Designing an antibody Fv against an archaeal nucleotidyltransferase domain

The chemical problem at this site is to cover exposed aromatic side chains while accommodating the charged groups around them. Burying a ring is generally favorable, but burying a charge without a partner is costly, and here both kinds of group share one helix and its neighboring loops. The target is a polymerase beta nucleotidyltransferase domain-containing protein from Methanosarcinales, and the binder is an antibody Fv. All structures and outcomes here come from computational prediction rather than measurement, and real binding may differ.

Target sequence: MISKNDKLLILKYAKKYKLTRVILFGSSSERTDANDIDIGVIGLAPESFFDFCWELYRDLSKPLDVIDLSKDCLFNKLVKRDGVVLYG

Starting design: VH: QVQLVESGGGVVQPGRSLRLSCAASGFTFSHYAIHWVRQAPGKGLEWVAVMQIRLGLTDYVDSVKGRFTISRDNSKNTLYLQMNRLRAEDTAVYYCARRTGTPKKSDDYNPRRYTDVWGQGTTVTVSS VL: DIQMTQSPSSLSASVGDRVTITCRASQGVGNWLGWYQQKPGKAPKRLIYAANKLDSGVPSRFSGSGSGTEFTLTISSVQPEDFVTYYCLQDFSYRWTFGGGTKVEIK

Numbering runs sequentially along each chain and follows no antibody convention. Binder residues carry the label VH or VL, and unlabeled residues belong to the target.

In the starting model, VH L55 and VH L57 in CDR-H2 both lie against C53, with VH L57 also reaching F49 and F50. VH A33 meets Y57, VH R54 pairs with D36, and CDR-H3 rests on S61 and K62. From the other side, VL W32 and VL F92 lie against R58, and VL Y94 covers F50, D51 and W54. Each step makes one or two substitutions in the working design, meaning the best design so far, and is compared with it.

Step 1. The predicted binding outcome for VH L55I with VH L57F, taking the working design as the point of comparison, is a large loss. The two CDR-H2 leucines originally cover the nonpolar patch formed by F49, F50 and C53, and the variant has no reliable pose. Isoleucine moves the branch closer to the backbone and phenylalanine adds a rigid ring, so either could spoil the fit while remaining hydrophobic. Both are discarded.

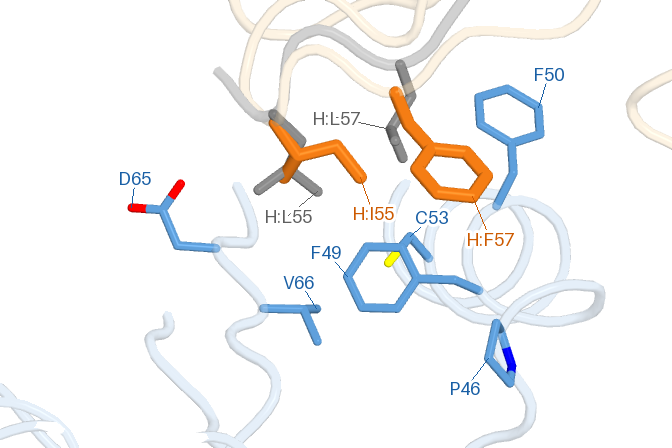
VH L55I and VH L57F near F49, F50 and C53, with old side chains in gray, new ones in orange and target residues in blue. Here and below, any dashes link polar atoms that lie close in one sampled model; the text counts only contacts that most of the models share.

Step 2. Judged against the working design, VL F92Y confers essentially no change in predicted binding. This CDR-L3 residue hydrogen bonds to W54 and R58 through its backbone and lies against R58, and tyrosine preserves all of that. The added hydroxyl finds no partner, which probably explains the indifference. New hydrogen bonds from VH K104 and VH R113 to the target backbone bring no net benefit, and phenylalanine stays.

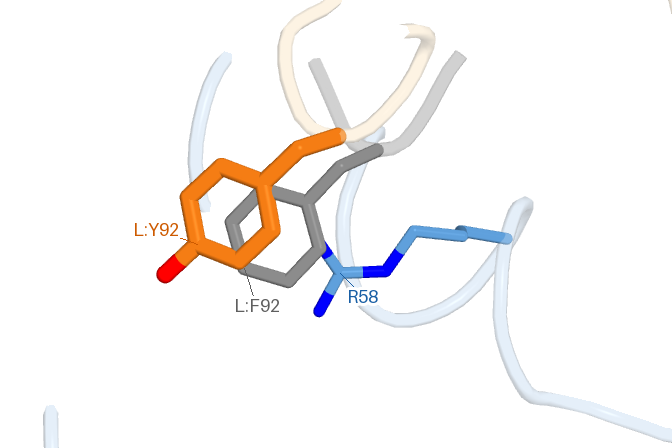
VL F92Y beside R58.

Step 3. VH A33G with VL S93A appears, in the prediction, to impair binding. VH A33 in CDR-H1 both touches Y57 and hydrogen bonds to it through the main chain, whereas VL S93 in CDR-L3 only grazes W54. The variant cannot be placed with confidence. Glycine removes a methyl group and loosens the backbone at a close contact, making it the likelier culprit, although the pair does not establish that. Neither is kept.

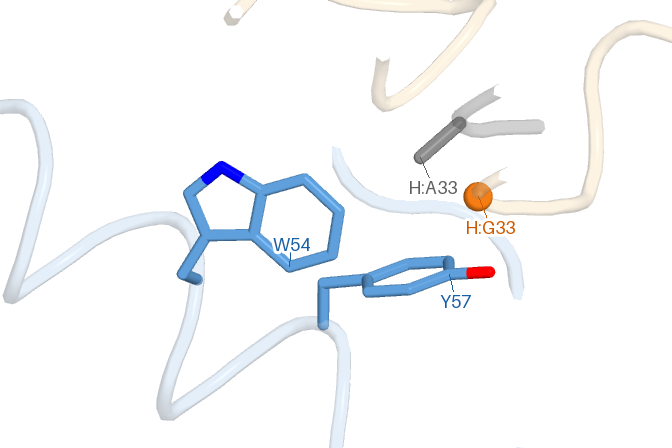
VH A33G near W54 and Y57.

Step 4. If VH Y32R with VH P103R is tested, it should come out far behind the working design. VH Y32 in CDR-H1 only brushes Y57, and VH P103 in CDR-H3 has no consistent contact, yet the variant loses any dependable pose. The old contacts do not explain so large an effect. The ring and the proline may support their loops, or two more positive charges may be unwelcome near R58 and K62. Both are dropped.

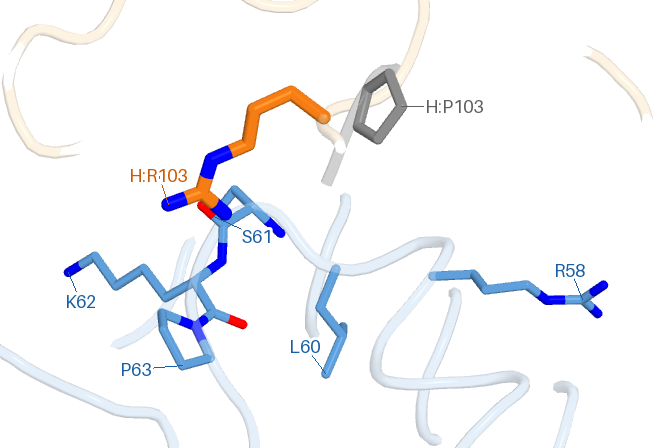
VH P103R near R58 and the target loop from L60 to P63.

Step 5. VH L57F alone is predicted to render the binder much less potent at binding the target. Leucine fits against F49, F50 and C53 together, while phenylalanine leaves the complex without a credible pose. The patch seems to select for shape as well as hydrophobicity. This substitution is enough to account for the loss in step 1, leaving the effect of VH L55I unknown. Leucine stays.

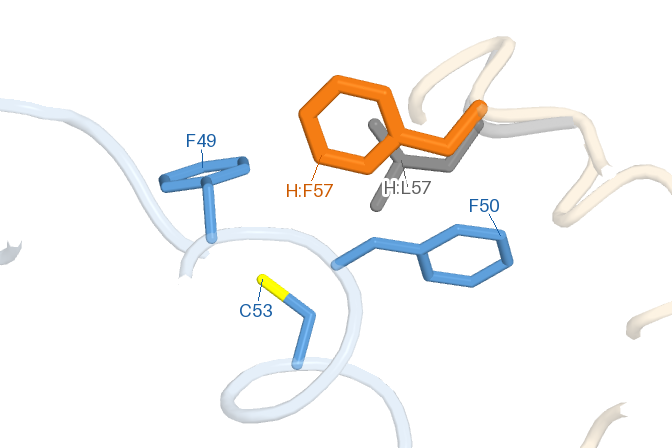
VH L57F near F49, F50 and C53, with the variant laid onto the earlier design's pose.

Step 6. There is reason to expect that VL W32Y makes binding stronger. Tryptophan at this CDR-L1 position lies against R58, and tyrosine keeps that contact while adding a hydrogen bond to D59. VH R113 also comes to rest on K62. A phenol plausibly suits these adjacent charges, offering a ring face to the arginine and a hydroxyl to the aspartate. The variant becomes the working design.

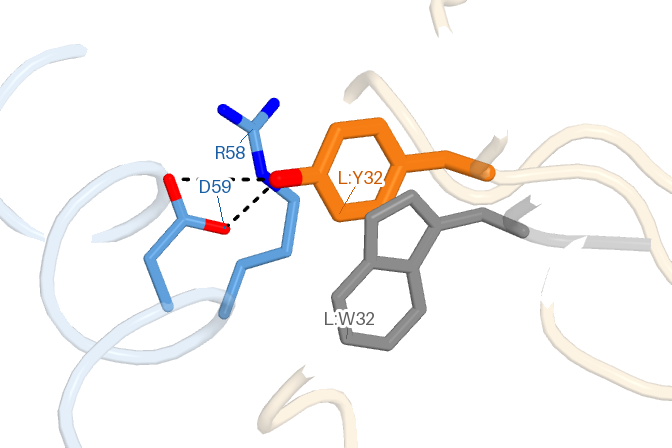
VL W32Y beside R58 and D59.

Step 7. For VH R113Q with VL Y32K, the computed binding outcome against the working design is a loss. In CDR-H3, the shorter glutamine gives up the arginine's hydrogen bond to the S61 backbone and its contact with K62. The lysine still lies along R58 but makes no bond to D59, despite its complementary charge, and VL Y94 loses contact with D51. Both substituted sites give something up, so the cost cannot be assigned to one. Neither is retained.

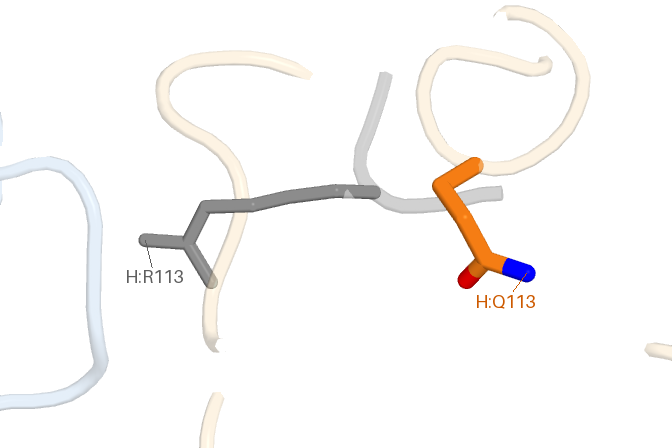
VH R113Q, with the old binder laid onto the new pose and no target residue close enough to draw.

Step 8. Judged against the working design, VL Y32D with VL Y94D confers greatly diminished binding in the model. One tyrosine serves R58 and D59, and the other, in CDR-L3, covers F50, D51 and W54. With aspartates in their place, no convincing pose emerges. The likely trouble is that two broad rings disappear while negative charges arrive near D59 and D51. Both tyrosines stay.

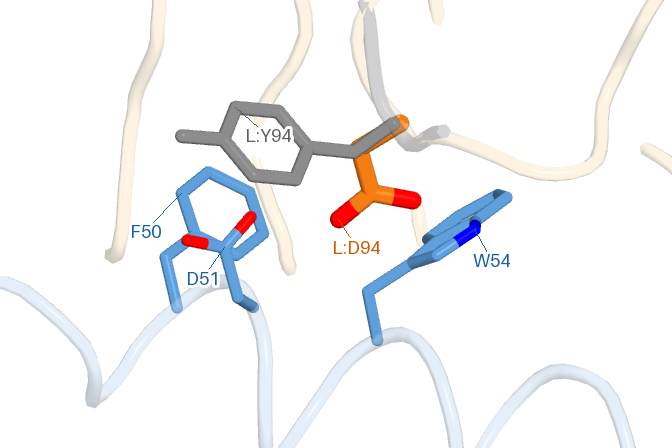
VL Y94D near F50, D51 and W54, with the variant laid onto the earlier design's pose.

Step 9. VH L57Y with VL Y94F appears to impair predicted binding severely. The new tyrosine touches F50 but misses F49 and C53, and the phenylalanine leaves F50 and D51 for a position against W54 and Y57. A new salt bridge from VH R54 to D65 does not compensate. Given step 5, an aromatic ring at VH position 57 could explain much of the damage, so the value of the VL Y94 hydroxyl remains uncertain. The pair is rejected.

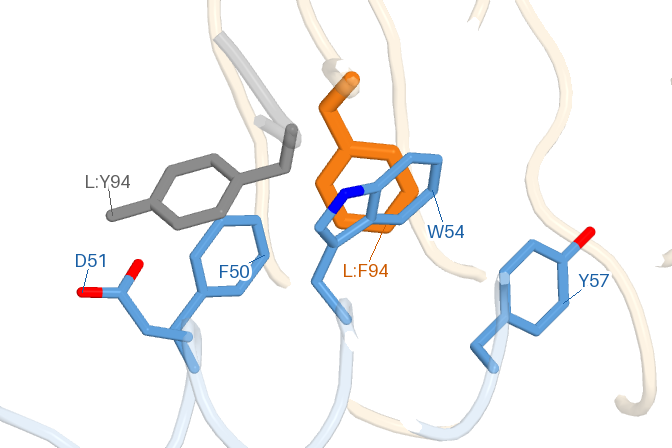
VL Y94F among F50, D51, W54 and Y57.

Step 10. If VH Y32L with VL S93R is tested, it is expected to fall behind the working design. Both original residues make only glancing contacts, with Y57 and W54 respectively. The leucine finds no stable contact, while the arginine forms a salt bridge with E55 and VH R54 forms another with D65. However, the pose shifts, and VH A33 no longer lies against Y57, nor VH R113 against K62. Exposed salt bridges often yield little once desolvation is paid for, and these apparently cannot offset the disturbed fit. Neither substitution is kept.

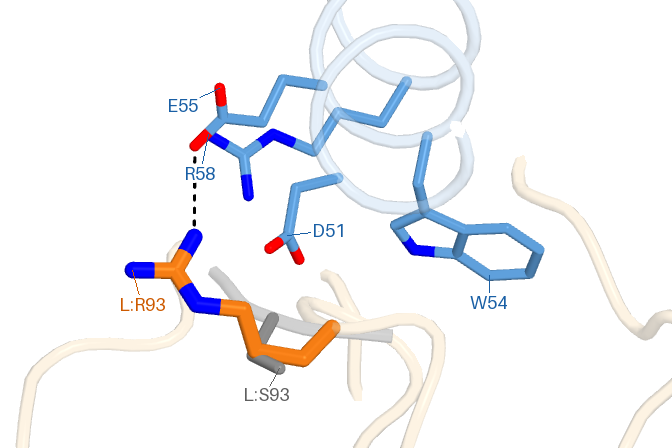
VL S93R near D51, W54, E55 and R58.

Step 11. VL N52D renders the binder less potent in the prediction. Neither asparagine nor aspartate at this CDR-L2 position touches the target consistently, and the one contact gained is again the distant VH R54 salt bridge to D65. The contacts do not explain this loss. Asparagine stays.

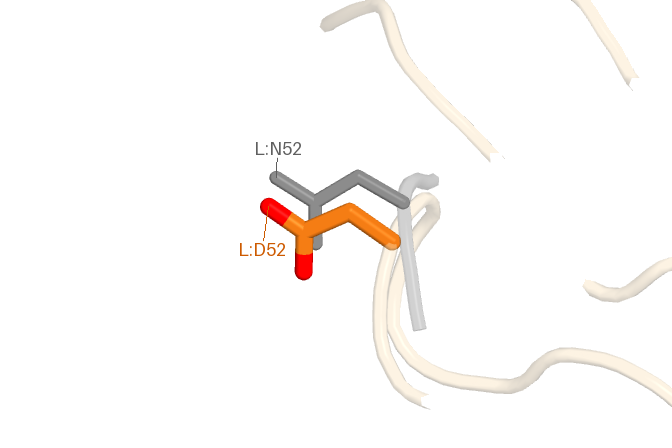
VL N52D, with no target residue close enough to draw.

Step 12. There is reason to expect stronger binding from VH T100G with VH K105Y, both in CDR-H3. Glycine gives up the threonine's faint contact with Y57, while tyrosine extends the lysine's contact with N5 to include L9. The ring probably covers this part of the N-terminal helix better, and glycine may help the loop settle, but their contributions cannot be separated. Elsewhere VH R54 pairs with D65, VH R113 leaves K62, and VH K104 comes close to the like charge of K12. Both substitutions enter the working design.

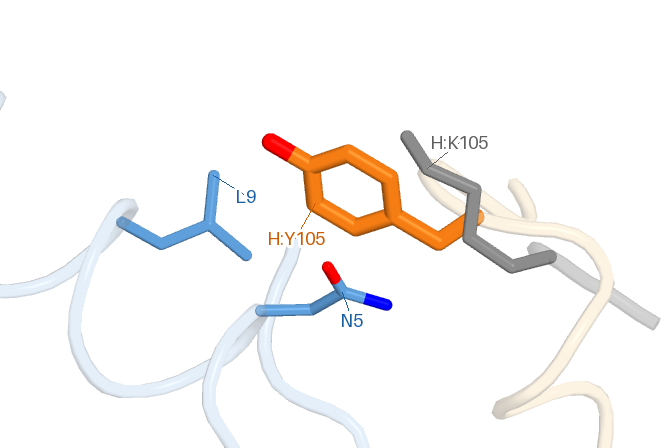
VH K105Y beside N5 and L9.

Step 13. Relative to the working design, the modelled binding outcome for VH L57N with VL Y32F is a large loss. Asparagine retains F50 but loses F49 and C53, as tyrosine did at this position. Phenylalanine still lies on R58, but the hydrogen bonds that VL Y32 now makes to R58 and D59 are gone. VL F92 gains contact with R58, while VH H35 comes off W54, VH V50 comes off F50, and VH R113 loses a bond to the L60 backbone. Poorer nonpolar coverage and the missing hydroxyl may both contribute. Both substitutions are discarded.

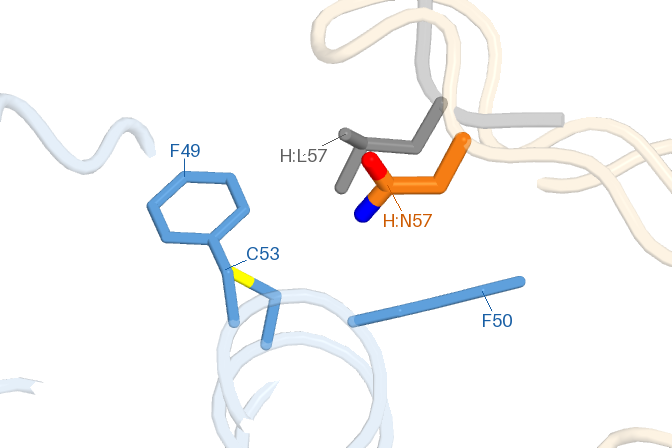
VH L57N near F49, F50 and C53.

Step 14. Judged against the working design, VH R99M leaves predicted binding about the same. The arginine, at the base of CDR-H3, only skims Y57 and R58, whereas methionine settles against W54. VH T102 gains a main-chain hydrogen bond with R58 as VH R113 loses its bond to the L60 backbone. These exchanges seem to cancel, suggesting that the positive charge is dispensable here. Arginine is retained.

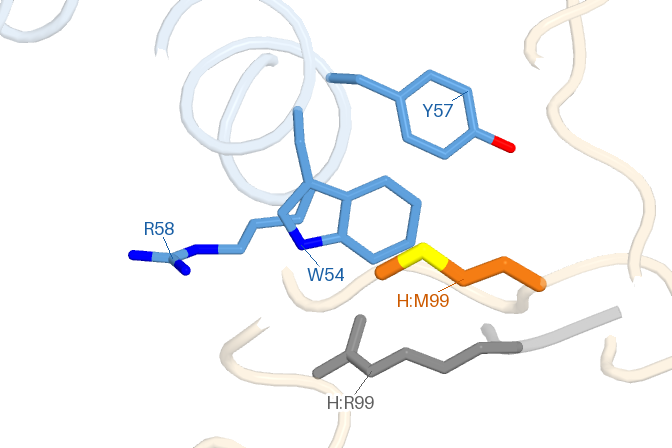
VH R99M near W54, Y57 and R58.

Step 15. VH T58K with VH G101L appears to improve binding in the model. In CDR-H2, lysine grazes F50 just as threonine does. In CDR-H3, leucine replaces a glycine that has no steady contact and lies against Y57, K62 and P63. VH Y32 also closes onto Y57, the VH R99 backbone bonds to Y57, and VH T102 bonds to the R58 backbone. Against this, VH R54 loses its salt bridge with D36, and VH D108 leaves both S61 and the like charge of D6. Filling the space beside Y57 with a nonpolar group is the more persuasive explanation, though leucine is never tried alone. Both substitutions are carried forward.

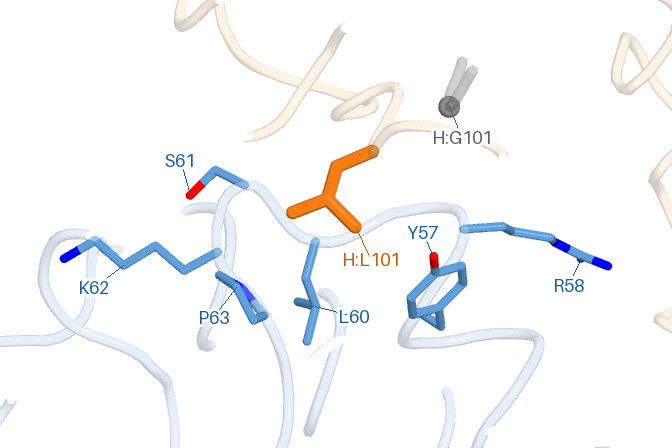
VH G101L among Y57, R58 and the target loop from L60 to P63.

The design from step 15 is the best overall, combining VL W32Y with VH T58K, VH T100G, VH G101L and VH K105Y. It is predicted to bind far better than the starting design, with moderate confidence in the modelled interface.

Final design: VH: QVQLVESGGGVVQPGRSLRLSCAASGFTFSHYAIHWVRQAPGKGLEWVAVMQIRLGLKDYVDSVKGRFTISRDNSKNTLYLQMNRLRAEDTAVYYCARRGLTPKYSDDYNPRRYTDVWGQGTTVTVSS VL: DIQMTQSPSSLSASVGDRVTITCRASQGVGNYLGWYQQKPGKAPKRLIYAANKLDSGVPSRFSGSGSGTEFTLTISSVQPEDFVTYYCLQDFSYRWTFGGGTKVEIK

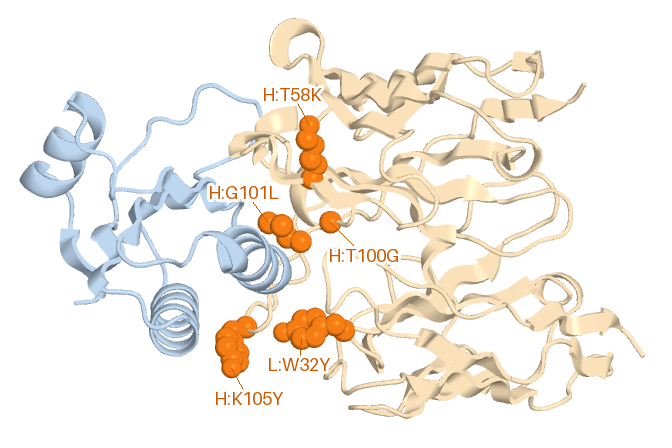
The whole final complex, with the target in pale blue, the binder in pale orange and side chains that differ from the start as orange spheres.

The predictions favor a binder that closely covers the target helix from F49 to D59. At F49, F50 and C53 they favor leucine at VH position 57, since every variant with an aromatic or polar replacement fares much worse. At R58 and D59 they favor tyrosine at VL position 32, which supplies both a ring and a hydrogen bond. The best design also keeps VL Y94 over F50, D51 and W54, the small VH A33 against Y57, and backbone hydrogen bonds from VL F92, where either phenylalanine or tyrosine serves.

Around that core, the predictions favor extending CDR-H3 contacts with leucine at VH position 101, against Y57, K62 and P63, and tyrosine at VH position 105, against N5 and L9, although each is supported only as part of a pair. They disfavor variants that trade the interface tyrosines for charged side chains or gain a peripheral salt bridge while losing the fit around Y57. A residue with little direct contact should not be assumed free to change.